Side-chain replacements in a minibinder against L-2,4-diaminobutyric acid acetyltransferase

The starting design was a 65-residue, three-helix minibinder that sat with its third helix against L-2,4-diaminobutyric acid acetyltransferase from Alcaligenaceae. All structures and binding effects here were computed, and none was measured in a lab.

Target: MTTNNKEEVASRTSAQPANKTQPVLRAPNLDDAKAVHALIAASPPLDVNSVYVYLLLSHHFTDTCVVAELDNEVVGFVSAYVPPKTPDVLFVWQVAVHERGRGLGLGKSMLQEILQRPGLQNIRFVETTVGPDNAASRGMFASLARKAGTEINETALFEGHHFGEQAHEDERLLRIGPFTEK

Starting binder: QYFTNEEDFIKWLVKKFKENGYSEAAKKIIRDWVKKNIDPEIDEEDLELYAKFFEEYAEEEAKRQ

Structure prediction before any mutation:
């Protein structure tokens, strides 16, 4: 079997052997903003925001964001928030995993860690946006719905024309839920 | 928004679909890629979900070219 050259170069972060160090999942702090920004910038096709945005997330939204740390380096990040008008929704904005953190199930682990937090037990829906051709992201959120025994639905949300003159594909809404009481 | 390095994998997969059509070999390659790059302990039902999305996208893209 032939994989692409980038995957072969990155294979050292492959399957997790027994007794290997696991990334630590924690809320971000202000000292993380630069490293998080660098991770997002290295993760096309994610939209790169200013460092200031990641400072705001690490200051105001720590309860709904997560950093994955491996060997004292940021290898994963989820930005998410509870929209003011829909307090039972967790909106997942960006999910990024560094090449060294791949093959560890980090995307799923980070989302689960957020959803298990005491302050978020009243969340009934997870929402996110995906481009029409993002197979890995669609798989991850479909898996979330399957494991929770609930539905996943897709509708239009942010269309290309909403981005103005920026060439940008549609960002379609995925809505997972309702999550039932445990 | 979701991160991935799947662009290079998709380009390769589309090329293989155009050359040989969809095959059991292509299915195995997709499943191996998902295990390596997403989660090596992924259960079979989740693996089928991921594989379905990769197959659908690669097949549609191969037809456009």
């Amino acid at each position: 079997m032939t994989t692409n050259n980038k995957e072969e170069v990155a294979s050292r972060t492959s399957a997790q052997p027994a007794n290997k160090t696991q990334p630590v999942l924690r809320a971000p702090n202000l000292d993380d903003a630069k490293a998080v920004h660098a991770l997002i910038a290295a993760s096309p096709p994610l939209d790169v925001n200013s460092v200031y945005v990641y400072l705001l997330l690490s200051h105001h939204f720590t309860d709904t964001c997560v950093v994955a740390e491996l060997d004292n380096e940021v290898v994963g990040f989820v930005s998410a928030y509870v929209p003011p008008k829909t307090p039972d929704v967790l909106f997942v904005w960006q999910v990024a995993v560094h090449e060294r953190g791949r093959g560890l199930g980090l995307g799923k682990s980070m989302l689960q860690e957020i959803l298990q937090r005491p302050g978020l037990q009243n969340i009934r829906f997870v929402e996110t946006t995906v481009g029409p051709d993002n197979a890995a992201s669609r798989g991850m959120f479909a898996s979330l719905a399957r494991k929770a025994g609930t539905e996943i639905n897709e509708t239009a949300l942010f269309e290309g024309h909403h981005f103005g003159e920026q060439a940008h594909e549609d960002e379609r809404l995925l809505r997972i839920g309702p999550f039932t009481e445990k | 928004q979701y991160f991935t390095n799947e662009e290079d994998f998709i380009k390769w997969l589309v090329k293989k679909f155009k050359e040989n059509g969809y095959s059991e070999a292509a299915k195995k390659i997709i499943r191996d890629w998902v295990k390596k790059n997403i989660d090596p302990e992924i259960d079979e039902e989740d693996l089928e979900l991921y594989a379905k999305f990769f197959e659908e996208y690669a097949e549609e893209e191969a037809k456009r070219q």

Binder residues L49, Y50, F53 and F54 lay along the target helix from A135 to R146, while the acidic trio D43, E45 and D46 faced target R146 and K147. The end of helix 2 met the target loop at G103 to G105, and the binder's N-terminal tail reached toward target V95. Each mutant was compared with its parent, the best design at that point.

The first replacement was D to E at position 39, a loop residue that touched target G105 and formed a salt bridge with target K108. With glutamate included, the binder was predicted to track the parent closely, so D39 stayed. Both contacts survived and binder D46 also paired with K108, suggesting room for a longer acid but little benefit.

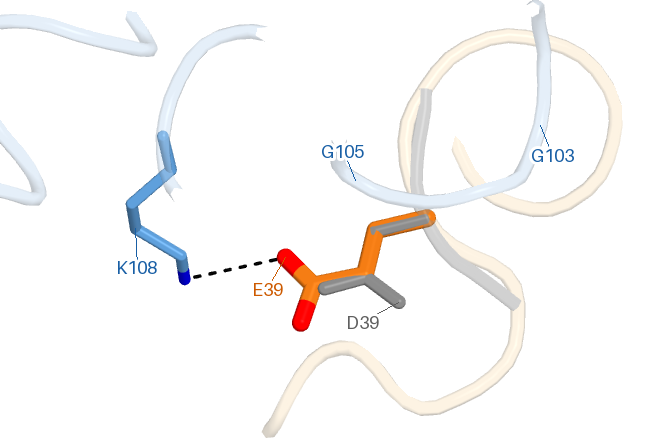
D to E at position 39, with the old side chain gray, the new one orange, and target G103, G105 and K108 blue. These views use one predicted model apiece and draw its polar contacts as dashes; the text counts only contacts that most of the models share.

Next came I to M at position 38 in helix 2, where the backbone hydrogen-bonded to that of target G105. So here was the deal: predicted binding was about the same, and I38 stayed. Methionine kept the bond and reached target A136 and M140, but binder Y2 lost touch with A136, perhaps offsetting the gain.

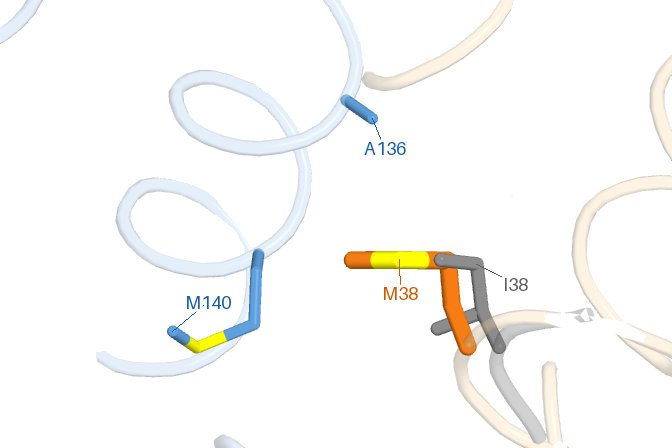
I to M at position 38, beside target A136 and M140.

Consider W to Y at position 33, a helix 2 residue without lasting target contact. Predicted affinity fell below the parent's, and W33 was kept. Tyrosine made no steady contact either, and binder Q1 lost hydrogen bonds to target D47 and Q94. The larger ring may have supported the binder's own fold.

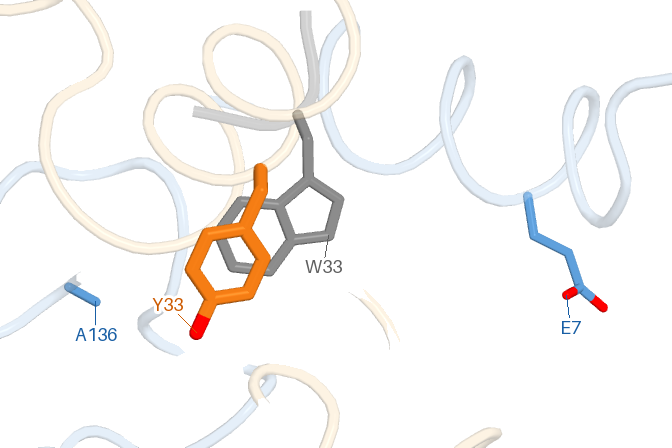
W to Y at position 33, with target E7 and A136.

F to L at position 3 changed a tail residue that rested against target S43 and L46 and shared a backbone hydrogen bond with V95. I'd call it neutral for predicted binding, and it was not carried forward. Leucine only grazed target V95, so the ring's contacts probably counted for little.

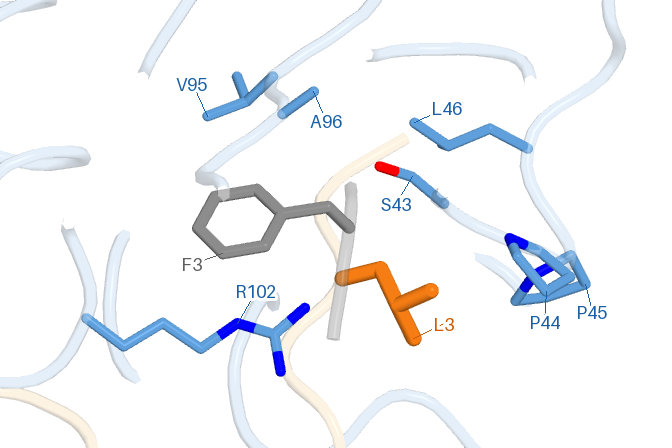
F to L at position 3, with target residues including S43, L46 and V95.

D to A at position 46 removed a helix 3 acid that hydrogen-bonded to target S143 and paired with target R146 and K147. As long as alanine was there, the binder was expected to underperform the parent, so D46 stayed. Alanine merely brushed S143 and R146, and the likely cost was the carboxylate that had complemented this positive patch.

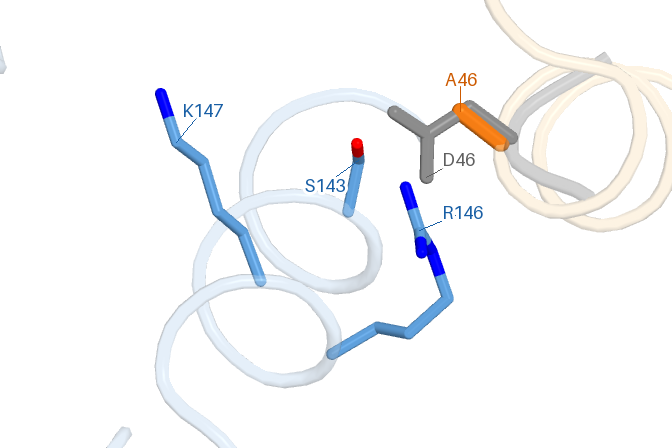
D to A at position 46, facing target S143, R146 and K147.

Y to H at position 2 replaced a tail ring that lay against target V95, A136, S137 and M140, with a backbone hydrogen bond to N134. The deal with this mutant was better predicted binding, and it became the parent. Histidine held no steady contact, though binder F53 gained target A142 and binder Y57 gained target P132. Possibly helix 3 settled better without the tyrosine, but the contacts gave no firm explanation.

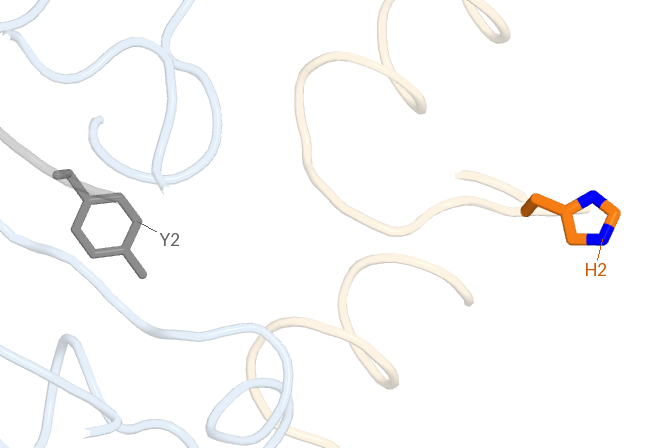
Y to H at position 2, with the old binder laid onto the new pose.

Consider E to D at position 6, where the helix 1 glutamate touched target A136 and hydrogen-bonded to the backbone of A135 and A136. Computed affinity dropped sharply, and E6 was retained. Aspartate made no lasting contact, and binder I38 lost its bond to target G105. One methylene shorter, the acid probably could not reach the start of the target helix, where exposed backbone amides welcome a negative charge.

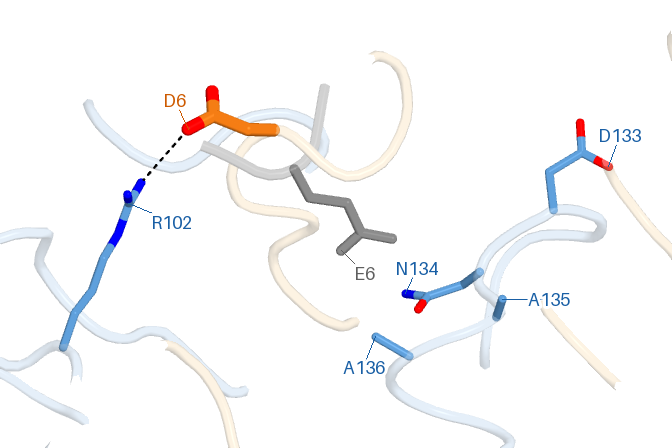
E to D at position 6, near target R102 and D133 to A136.

I to N at position 10 altered a helix 1 residue that had not engaged the target. I'd call it a winner for predicted binding, and it joined H2 in the parent. Asparagine hydrogen-bonded to the backbone of target D133, while the tail gained bonds to the backbone of target T129 and V97. The amide likely supplied a polar partner that isoleucine could not.

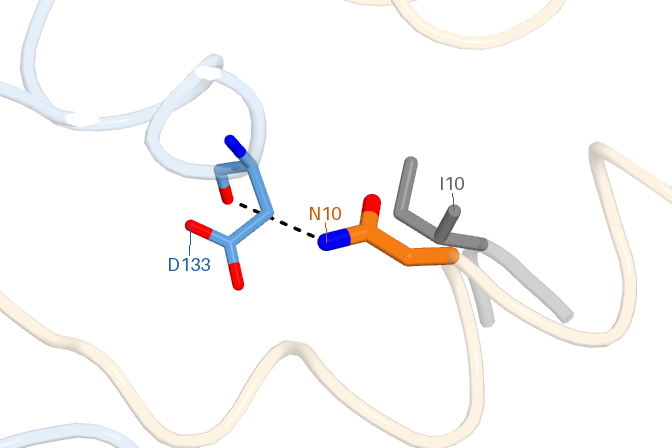
I to N at position 10, next to target D133.

P to K at position 40 changed the loop proline resting on target G103. With lysine included, the binder was predicted to fall far short of the parent, and P40 stayed. The mutant could not be placed reliably on the target, so its contacts were unknown. Proline's rigidity may have held this loop in shape.

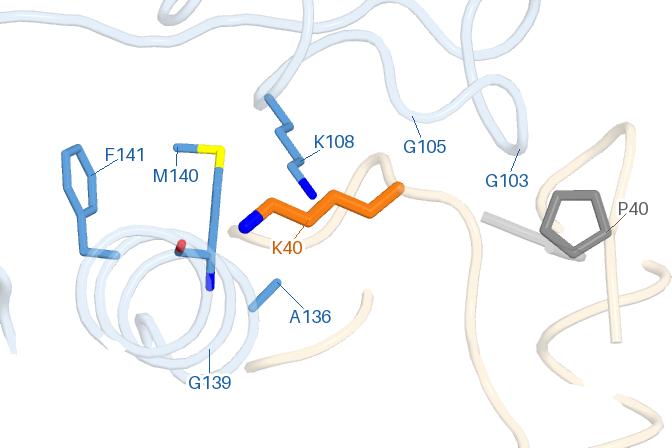
P to K at position 40, laid onto the parent's pose, with target residues including G103, G105 and K108.

I to A at position 38 trimmed a residue whose backbone now bonded to both target L104 and G105. Here the deal was much worse predicted binding, so I38 remained. Alanine hardly reached G105, and binder N10 lost its bond to target D133. Since methionine had been tolerated, hydrophobic bulk probably helped position this stretch of backbone.

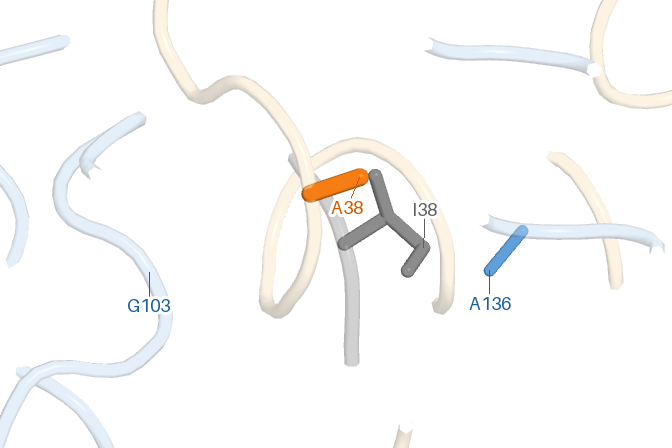
I to A at position 38, with target G103 and A136.

Consider T to K at position 4, where the tail threonine only skimmed target A136. Modelled affinity rose, and K4 was carried forward. Its backbone hydrogen-bonded to target R102, while binder Q1 let go of target D47. No salt bridge appeared, so a repositioned tail seemed a likelier cause than the added charge.

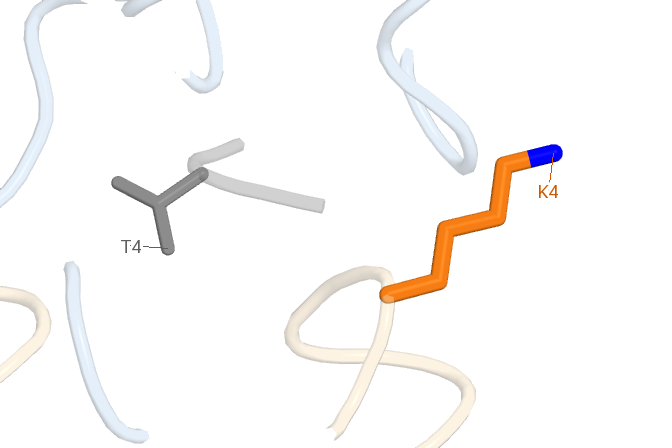
T to K at position 4, with the old binder superimposed on the new pose.

P to K at position 40 came up again in this parent, where proline still touched target G103. I'd call it a heavy loser for predicted binding, and it was dropped. Again no trustworthy placement emerged, which suggested that the loop's need for proline held with either tail.

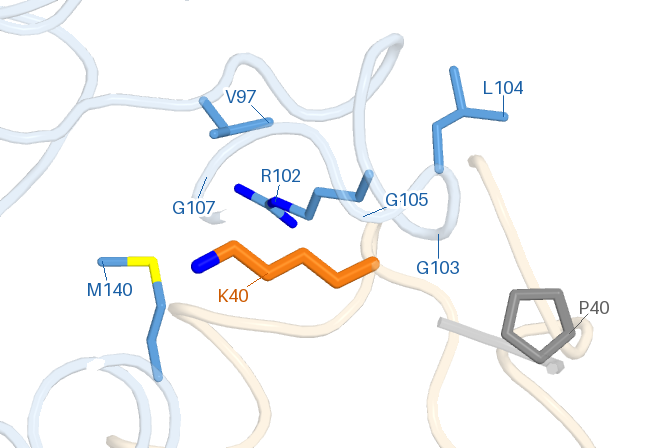
P to K at position 40, laid onto the parent's pose, with target residues including R102 to G105.

F to L at position 54 changed a helix 3 ring that covered target A135 and A136. As long as leucine was present, the binder was expected to trail the parent badly, so F54 stayed. Leucine touched only A135. Alanines offer a shallow surface, which a broad ring probably covered better.

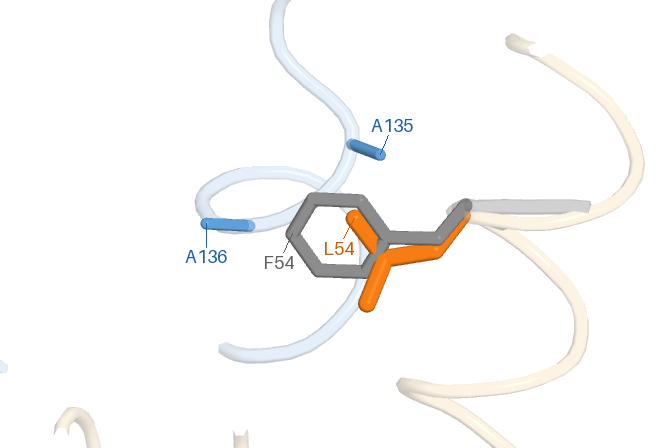
F to L at position 54, against target A135 and A136.

A to S at position 26 involved a helix 2 residue outside the interface. The deal here was essentially unchanged predicted binding, and A26 was kept. Serine also stayed clear of the target, so its hydroxyl presumably had nothing to add.

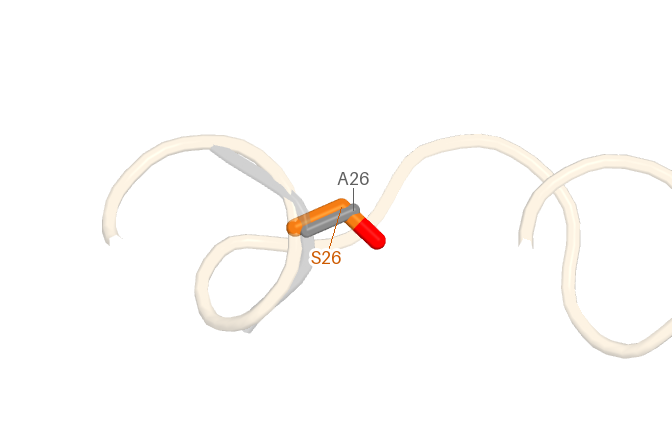
A to S at position 26, with no target residue near enough to draw.

Consider D to N at position 39, where aspartate still touched target G105 but no longer paired with K108. Predicted affinity was neither clearly raised nor lowered, and the parent stood. Asparagine lightly brushed target G103 and G105. Together with the glutamate result, this suggested that neither exact length nor negative charge mattered much here.

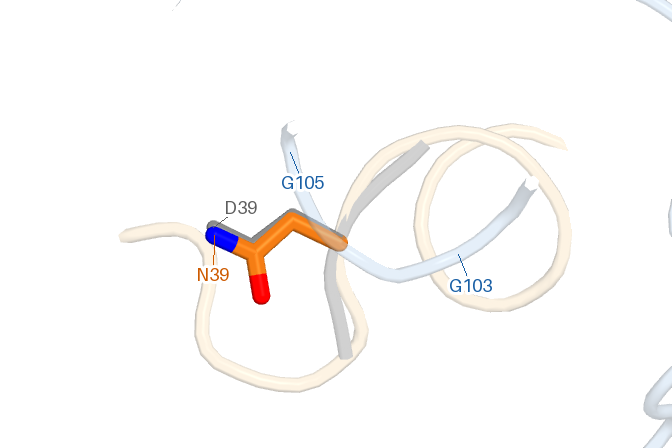
D to N at position 39, with the old binder laid onto the new pose near target G103 and G105.

The best design overall carried Y to H at position 2, T to K at position 4 and I to N at position 10. It was predicted to bind far better than the start, with a confidently modelled interface.

Final binder: QHFKNEEDFNKWLVKKFKENGYSEAAKKIIRDWVKKNIDPEIDEEDLELYAKFFEEYAEEEAKRQ

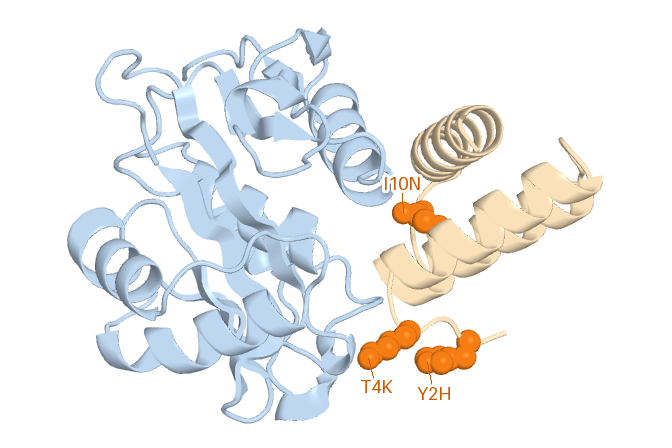
The whole final complex, with the target pale blue, the binder pale orange and side chains that differ from the start as orange spheres.

Taken together, the predictions favored broad hydrophobic side chains over the target's alanine- and glycine-rich helix face. That meant a ring at binder position 54, alongside L49, Y50 and F53, with Y57 on the adjoining target loop, although those four were never varied. They also favored an acid at position 46 facing target R146 and K147. Binder D43 and E45 added untested salt bridges at that patch, as did binder R64 with target E169.

Around that core, the predictions favored side chains able to bond to the target's backbone: a full-length glutamate at position 6 and asparagine at 10. Beside target G103 to G105 they preferred hydrophobic bulk at 38 and proline at 40, and in the tail, histidine at 2 and lysine at 4. Positions 3, 26 and 39 tolerated what was tried. The replacements to avoid were those that shortened E6, stripped the acid from D46, shrank I38, F54 or W33, or traded P40 for a flexible lysine.